Engineer: The target is a fungal protein with a lipocalin/cytosolic fatty-acid binding domain, and the site mixes greasy aromatic rings with acids, amides and backbone groups. How can a nanobody cover the first without stranding the second away from water?

Target sequence: MKCSTFIALFSFSFAVIADFDMYHGKWMVLGEFEVDRDIWQIFQTDPNCDQAWNTPVTDDSYDVSGNKLGVRCVGSGCDGSNDPWDIDLVEMHYSNNPLYHWTIYKNRDSYAMIGLDGRVYGNCDPFPSVSYYCPQFASWIRGDRKFRCYTQFTAAQINEGRNNH

Starting nanobody: QVQLQESGGGLVQAGGSLRLSCAASGRTVDDYTMGWFRQAPGKEREFVTAIILLGDITNYADSVKGRFTISRDNAKNTAYLQMNSLKPEDTAVYYCAGQLGLSYTDSDYYNYWGQGTQVTVSS

The predicted pose of the binder on its target:
């Protein structure tokens, strides 16, 4: 009978799972006031240059505790196109209200996204091999994909939330 | 949903000063790259200055460096352009603009625009 096997598979088609991709990048400006900033961005898909220049950035920061927004990345995999499997942790603090503050650890529960309350909000996978490079007169932005995170939150929701300090 | 409104324009003699304001509504200015552009009659709109996201980084067109200063007051949700040592060449309509990204000199990357305020510098 075909009906019994279909029912078991059918129940999973209504799960809504979103995702986003995390990029580590640099924003560089050459000139009298040189800028060399490590930045983080999240995208729903691989960005083109219009998207790279228009997508909100989050600072690379040593301290993202309390109300301090930013991304703290520890490990040799953090910089540039370095291997994301060499990242020991990423603490992402995108927003205070709503609270978007999660940490992933290497080899902990399949890179579970762990909130301040100790609950799991999703999981991420190392997901390298995509980069962008977008020059504009005397400046450029570049990014290397580090993770794809599977969660109920989209890139758009998180980027919108950061505007509501 | 951001609306921007410039004020503070007017007529001033060369060597004088003006302070333009750009009041924002709907969202806070500290989440945006805020820019000022100007357009003289018969000319293309040109970049004047910007204060980039997070408030720490400013950039100025060469023609205004040392004379103009951009700032913002997050409590009043307002960006400012202080214009000193004004020259007749500074005569233009001044526009404030906002974006969520980092391409601060290219007007095509700004999604929110004010209606403009006239600055006229007489010799």
């Amino acid at each position: 009978m075909k009906c019994s096997t279909f029912i078991a598979l059918f129940s999973f088609s209504f799960a809504v799972i979103a995702d986003f991709d995390m990029y580590h990048g640099k924003w560089m400006v050459l000139g009298e006031f040189e800028v060399d900033r490590d930045i983080w961005q999240i995208f729903q898909t691989d960005p083109n240059c219009d998207q790279a220049w228009n997508t909100p950035v989050t600072d690379d920061s040593y301290d993202v505790s309390g109300n301090k927004l930013g991304v703290r990345c520890v490990g040799s995999g953090c910089d540039g196109s370095n291997d994301p499997w060499d990242i020991d942790l990423v603490e992402m603090h995108y927003s205070n209200n709503p609270l978007y503050h999660w940490t992933i650890y290497k080899n902990r529960d399949s890179y579970a996204m762990i909130g301040l309350d100790g609950r799991v909000y999703g999981n991420c996978d190392p997901f390298p091999s995509v980069s962008y490079y977008c020059p504009q007169f005397a400046s450029w932005i570049r990014g290397d994909r580090k993770f794809r995170c599977y969660t109920q939150f989209t890139a758009a929701q998180i980027n919108e939330g950061r505007n509501n300090h | 949903q951001v609306q921007l409104q410039e004020s503070g324009g007017g007529l001033v003699q060369a060597g004088g000063s003006l302070r333009l304001s750009c009041a924002a509504s709907g969202r806070t200015v500290d989440d945006y790259t805020m820019g000022w552009f100007r357009q003289a009659p018969g000319k293309e709109r040109e970049f004047v200055t910007a204060i980039i996201l997070l408030g720490d980084i400013t950039n100025y067109a060469d023609s205004v460096k040392g004379r103009f200063t951009i700032s913002r007051d997050n409590a009043k949700n307002t960006a400012y352009l202080q214009m000193n040592s004004l020259k007749p060449e500074d005569t233009a309509v001044y526009y404030c603009a906002g974006q969520l990204g980092l391409s601060y000199t290219d007007s095509d990357y700004y999604n929110y625009w004010g209606q403009g305020t006239q600055v006229t510098v007489s010799s």

Analyst: We can follow that through mutations to the binder, numbered sequentially along the chain. Every structure and effect on binding here is computed, not measured. Each step is compared with the reference, the best design so far.

Engineer: What is the impact of Y104L+Y109R, both in CDR3?

Analyst: Predicted binding strength decreases, so the reference stays. Binder Y104 rests on target W27, while Y109 hydrogen-bonds to target D50 and lies against W53 and N54. The variant has no reliable pose, so losing those rings is only a plausible cause.

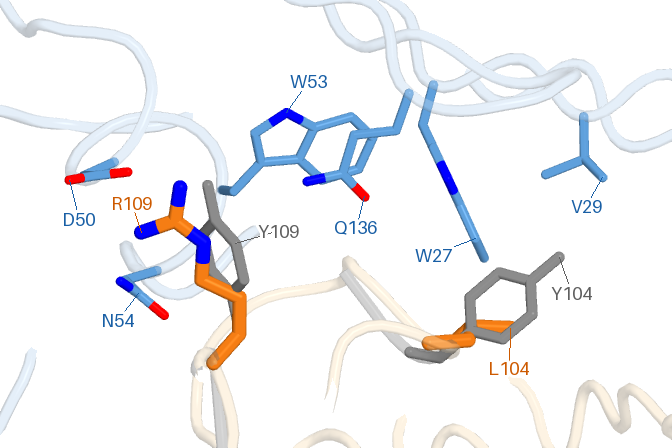
Y104L+Y109R laid onto the earlier pose near target W27, D50, W53 and N54, with old side chains gray, new ones orange and target residues blue. In every panel, a dashed line is a polar contact in that particular model; the description keeps to bonds found in a majority of the models.

Engineer: Does I52N+L102R cost us anything?

Analyst: Yes, much of the predicted binding, and we discard it. Binder I52 in CDR2 and L102 in CDR3 both touch target W27. L102 also meets target W53 and V57, and its backbone bonds to that of W53. No dependable pose emerges, but polar groups probably suit this greasy patch poorly.

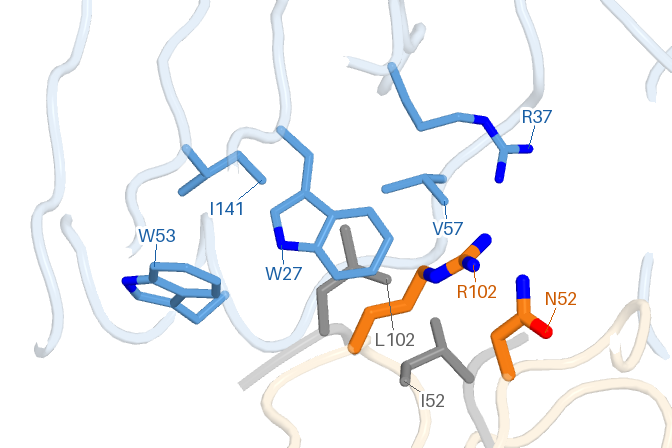
I52N+L102R laid onto the earlier pose near target W27, W53 and V57.

Engineer: Judge R27F+D31S in CDR1: does binding drop?

Analyst: No, it holds about steady in the prediction, and the reference stays. Binder R27 lies against target N163 and hydrogen-bonds to N164, whereas phenylalanine only grazes N163. Serine keeps the aspartate's hydrogen bond to target H165, and binder Y32 gains one to N163, perhaps compensating.

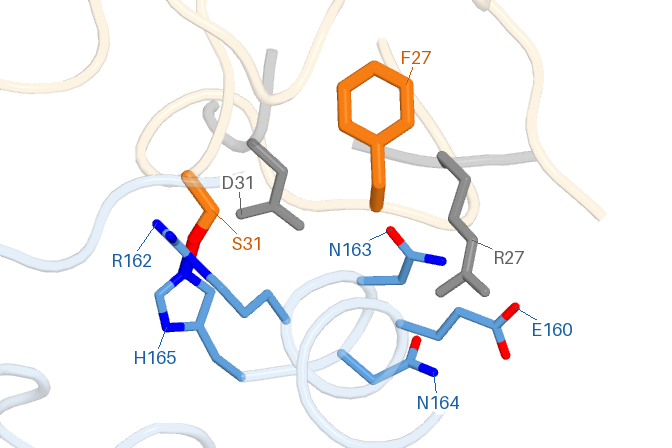
R27F+D31S beside target N163, N164 and H165.

Engineer: What does G101V+L102F do to affinity?

Analyst: It sharply reduces predicted affinity and is set aside. Binder G101 in CDR3 skims target W53, N54 and T55, next to L102. Both replacements add bulk and may crowd the loop, though the modelled pose is too uncertain to tell.

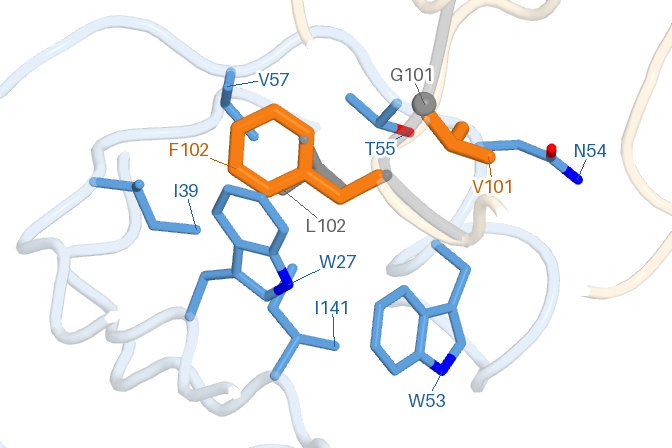
G101V+L102F laid onto the earlier pose near target W27, W53, N54 and T55.

Engineer: Does S103A+Y109R gain or lose against the reference?

Analyst: It loses predicted affinity, so neither mutation is kept. Binder S103 in CDR3 touches target W53 and hydrogen-bonds to Q136. Alanine removes its hydroxyl and arginine removes the neighbouring Y109 ring, but without a credible pose we cannot apportion blame.

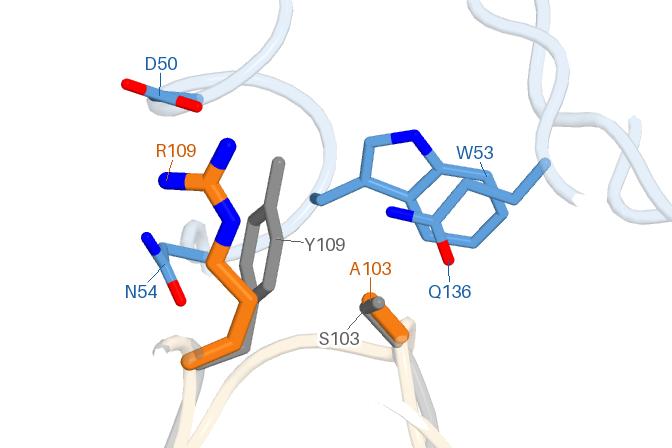
S103A+Y109R laid onto the earlier pose near target D50, W53, N54 and Q136.

Engineer: What is the impact of L54W+Q99Y?

Analyst: Predicted binding strength increases greatly, making this the reference. In CDR2, leucine reaches only target D59, whereas tryptophan spreads across W27, R37, I39, V57, T58 and D59. In CDR3, tyrosine turns a glancing contact with target N54 into a hydrogen bond.

The pose also shifts. Binder L100 gains a backbone bond to target V57 and contact with R162, and binder I57 reaches target V29, while CDR1 gives up some contact with target N163 and H165. The broad indole plausibly fills a surface that leucine leaves open, but the mutations share the credit.

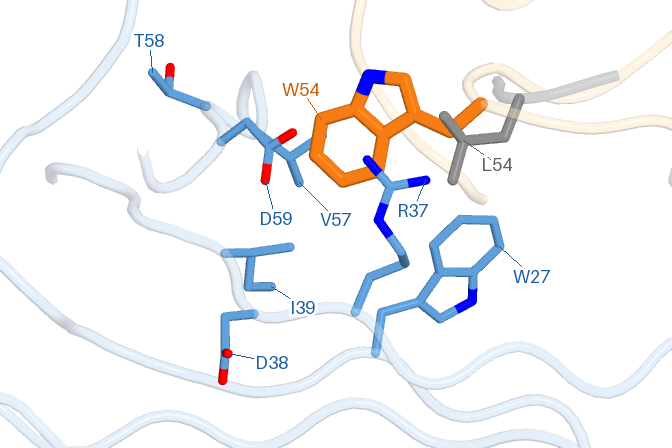
L54W near target W27, R37, I39, V57 and D59, with the old binder laid onto the new pose.

Engineer: Does L53R+T105S cost us binding?

Analyst: No, it gains predicted binding and becomes the reference. At binder position 53 in CDR2, contact with target V57 changes from packing to a hydrogen bond with its backbone, which suits a long donor like arginine. CDR3 position 105 has no lasting contact either way. That points toward arginine, without isolating it.

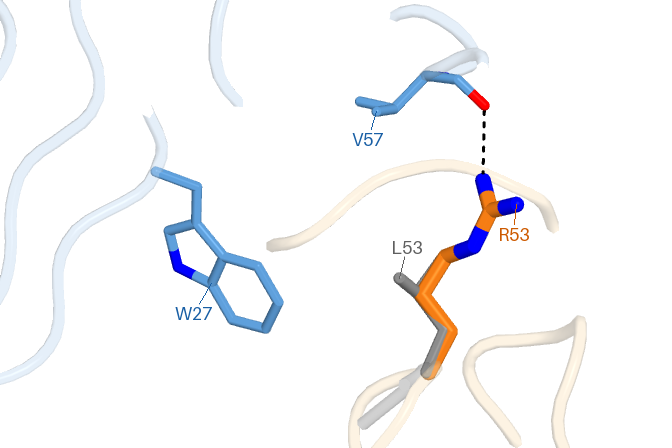
L53R beside target W27 and V57.

Engineer: Judge G26S+G55M: does binding drop?

Analyst: No, modelled binding is about level, and we keep the reference. CDR1 position 26 stays clear of the target. Methionine in CDR2 adds contact with target W27 and V35, but binder N111 and Y112 lose hydrogen bonds to target N163 and N164. The changes may cancel.

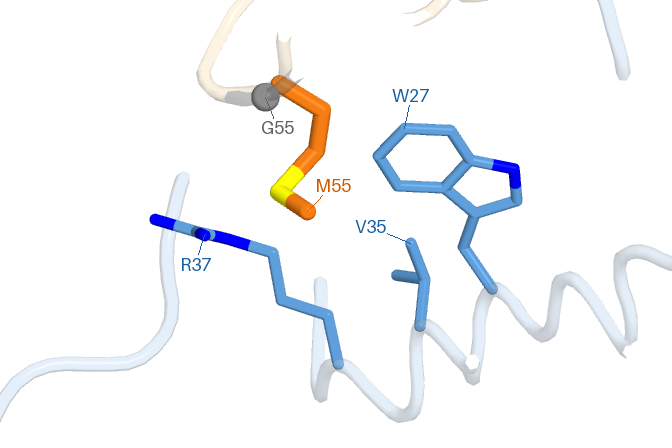
G55M near target W27, V35 and R37.

Engineer: What does I57R+Y109R do to affinity?

Analyst: It lowers predicted affinity steeply, and we drop it. Binder I57 in CDR2 covers target W27 and V29; arginine retains only V29. At 109, arginine forms a salt bridge with target D50, replacing tyrosine's hydrogen bond and packing there. An exposed charge pair competes with water and may not repay the lost packing.

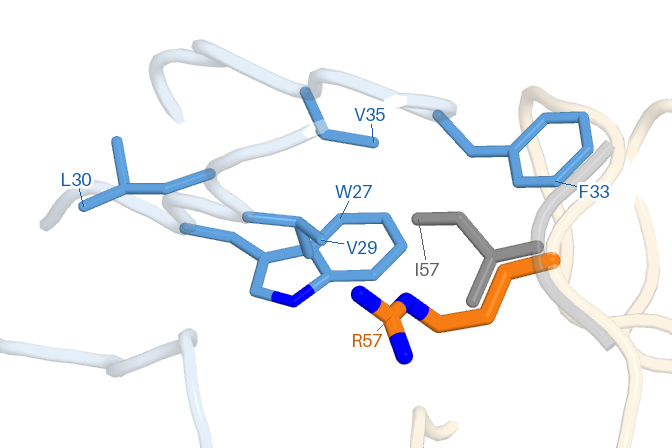
I57R near target W27, V29 and F33.

Engineer: Does I52F+Y104L gain or lose against the reference?

Analyst: It loses heavily in the prediction and is not kept. Binder I52 sits on target W27, while Y104 now only brushes target Q136. Phenylalanine may be too large at 52, but there is no trustworthy pose to confirm that.

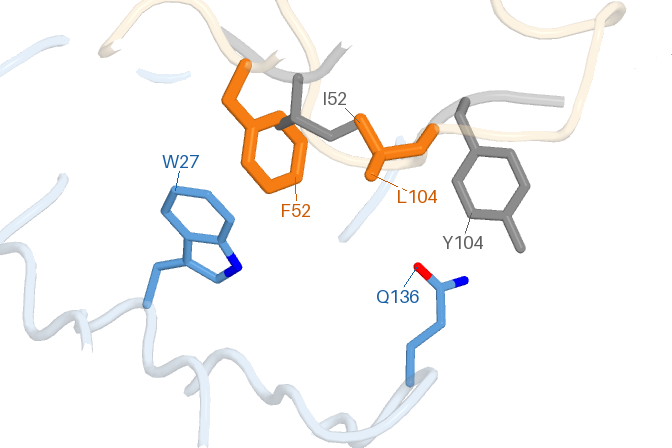
I52F+Y104L near target W27 and Q136.

Engineer: What is the impact of L102Y+Y109K?

Analyst: Predicted binding strength falls a long way, so the reference stands. Tyrosine puts a large ring where leucine fits among target W27, W53 and V57, and lysine removes the ring beside target D50 and N54. Either could hurt, and the pose is unresolved.

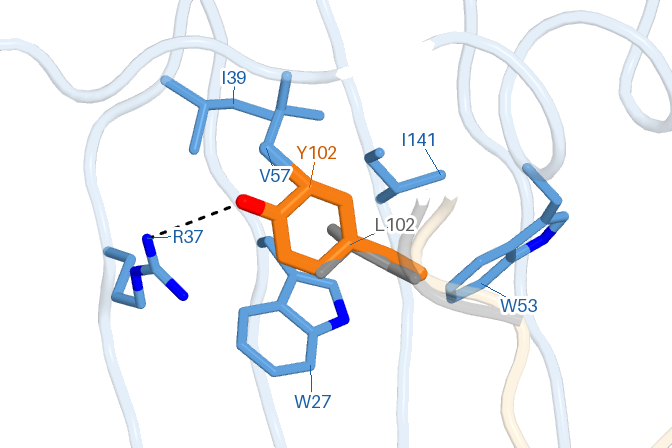
L102Y near target W27, W53 and V57.

Engineer: Does S103A+Y112V cost us anything?

Analyst: No, predicted binding improves, and this becomes the reference. Alanine keeps serine's packing and backbone bond with target W53, suggesting the hydroxyl is dispensable in this pose. Valine, at the end of CDR3, gives up tyrosine's hydrogen bonds to the backbone of target R162, N163 and N164. Meanwhile binder R27 bonds to the R162 backbone and binder I57 reaches target F33. These contacts don't clearly explain the gain.

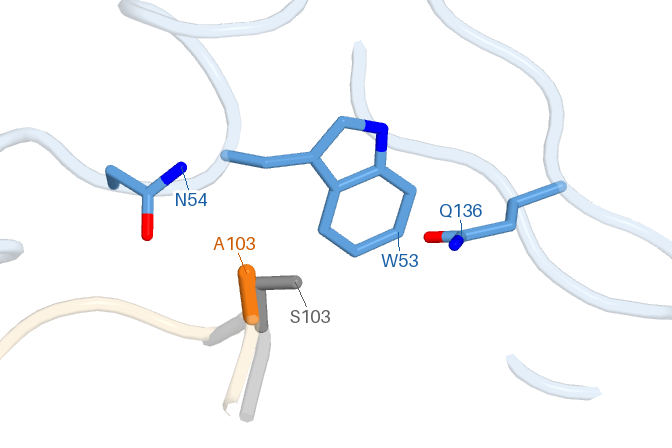
S103A beside target W53, N54 and Q136.

Engineer: Judge I52L+V112A: does binding drop?

Analyst: Yes, predicted binding drops sharply, and the reference stays. Leucine still touches target W27, but binder D56 and I57 lose target F33, and I57 also loses V29. Alanine gives up only a faint contact with target N163. Isoleucine's branching may help position CDR2, though this pair cannot prove it.

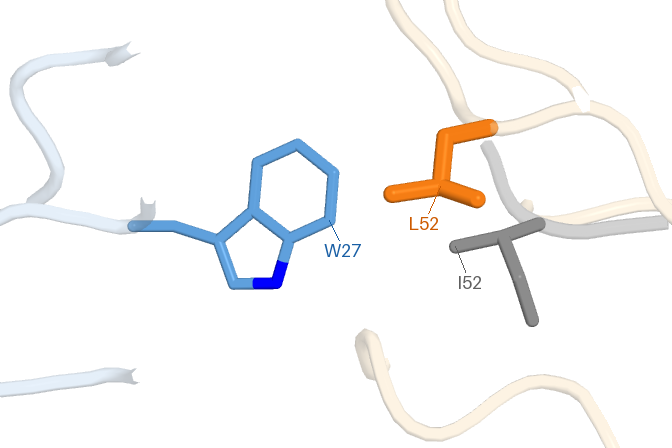
I52L beside target W27.

Engineer: What does A103S+Y109R do to affinity?

Analyst: It greatly reduces predicted affinity, so we discard it. Serine keeps the backbone bond to target W53 and adds a hydrogen bond to N54, but no longer packs against W53. Arginine again pairs with target D50. Every variant with a cation at 109 has fared worse, which implicates that change, although it always comes with another mutation.

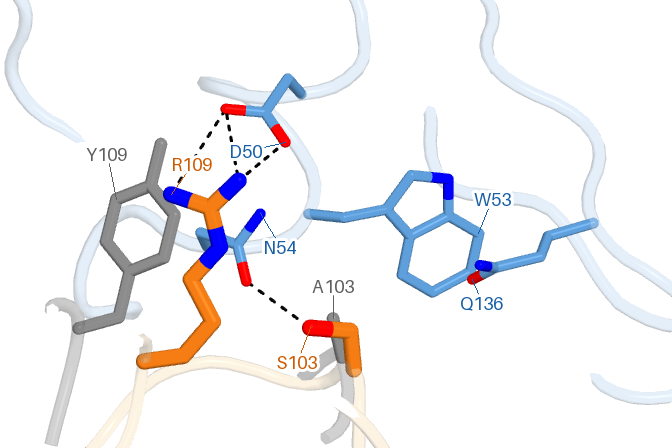
A103S+Y109R near target D50, W53 and N54.

Engineer: Does R27G+L102M gain or lose against the reference?

Analyst: It loses a great deal of predicted affinity and is not kept. Glycine removes the bond to target R162. Methionine retains leucine's partners, yet CDR2 loses target F33 and binder Y109 stops packing against target D50. Either the missing bond or a subtly poorer fit could be responsible.

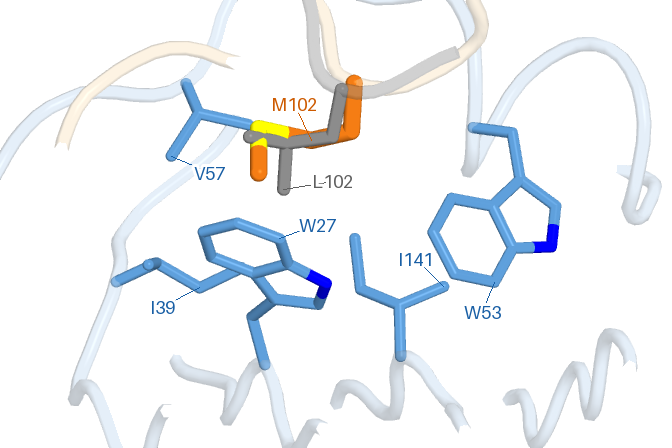
L102M near target W27, W53 and V57.

Engineer: Which design comes out best overall?

Analyst: The one carrying L53R+L54W+Q99Y+S103A+T105S+Y112V. It has a confidently modelled interface and is predicted to bind far better than the start.

Its sequence: QVQLQESGGGLVQAGGSLRLSCAASGRTVDDYTMGWFRQAPGKEREFVTAIIRWGDITNYADSVKGRFTISRDNAKNTAYLQMNSLKPEDTAVYYCAGYLGLAYSDSDYYNVWGQGTQVTVSS

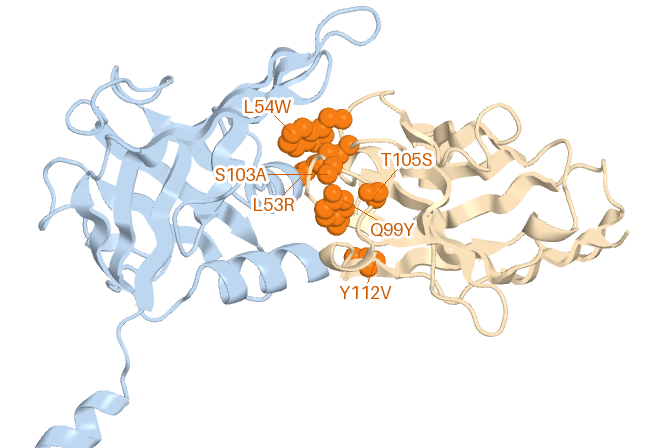
The whole final complex, with the target pale blue, the binder pale orange and side chains that differ from the start as orange spheres.

Engineer: So what does this target want from a binder?

Analyst: The predictions favor hydrophobic cover around target W27, W53 and V57: branched aliphatics at binder I52, I57 and L102, and a broad aromatic at binder W54. Small binder A103 sits against target W53, and the CDR3 backbone bonds to target W53 and V57. At the polar rim, they favor binder Y99 and Y109 against target N54 and D50, with binder R53 and R27 donating to the target's backbone.

They argue against charge in the greasy patch, reshaping binder positions 52 or 102 even conservatively, and trading binder Y109 for a salt bridge. Since all mutations come in pairs, each single-position preference remains an inference.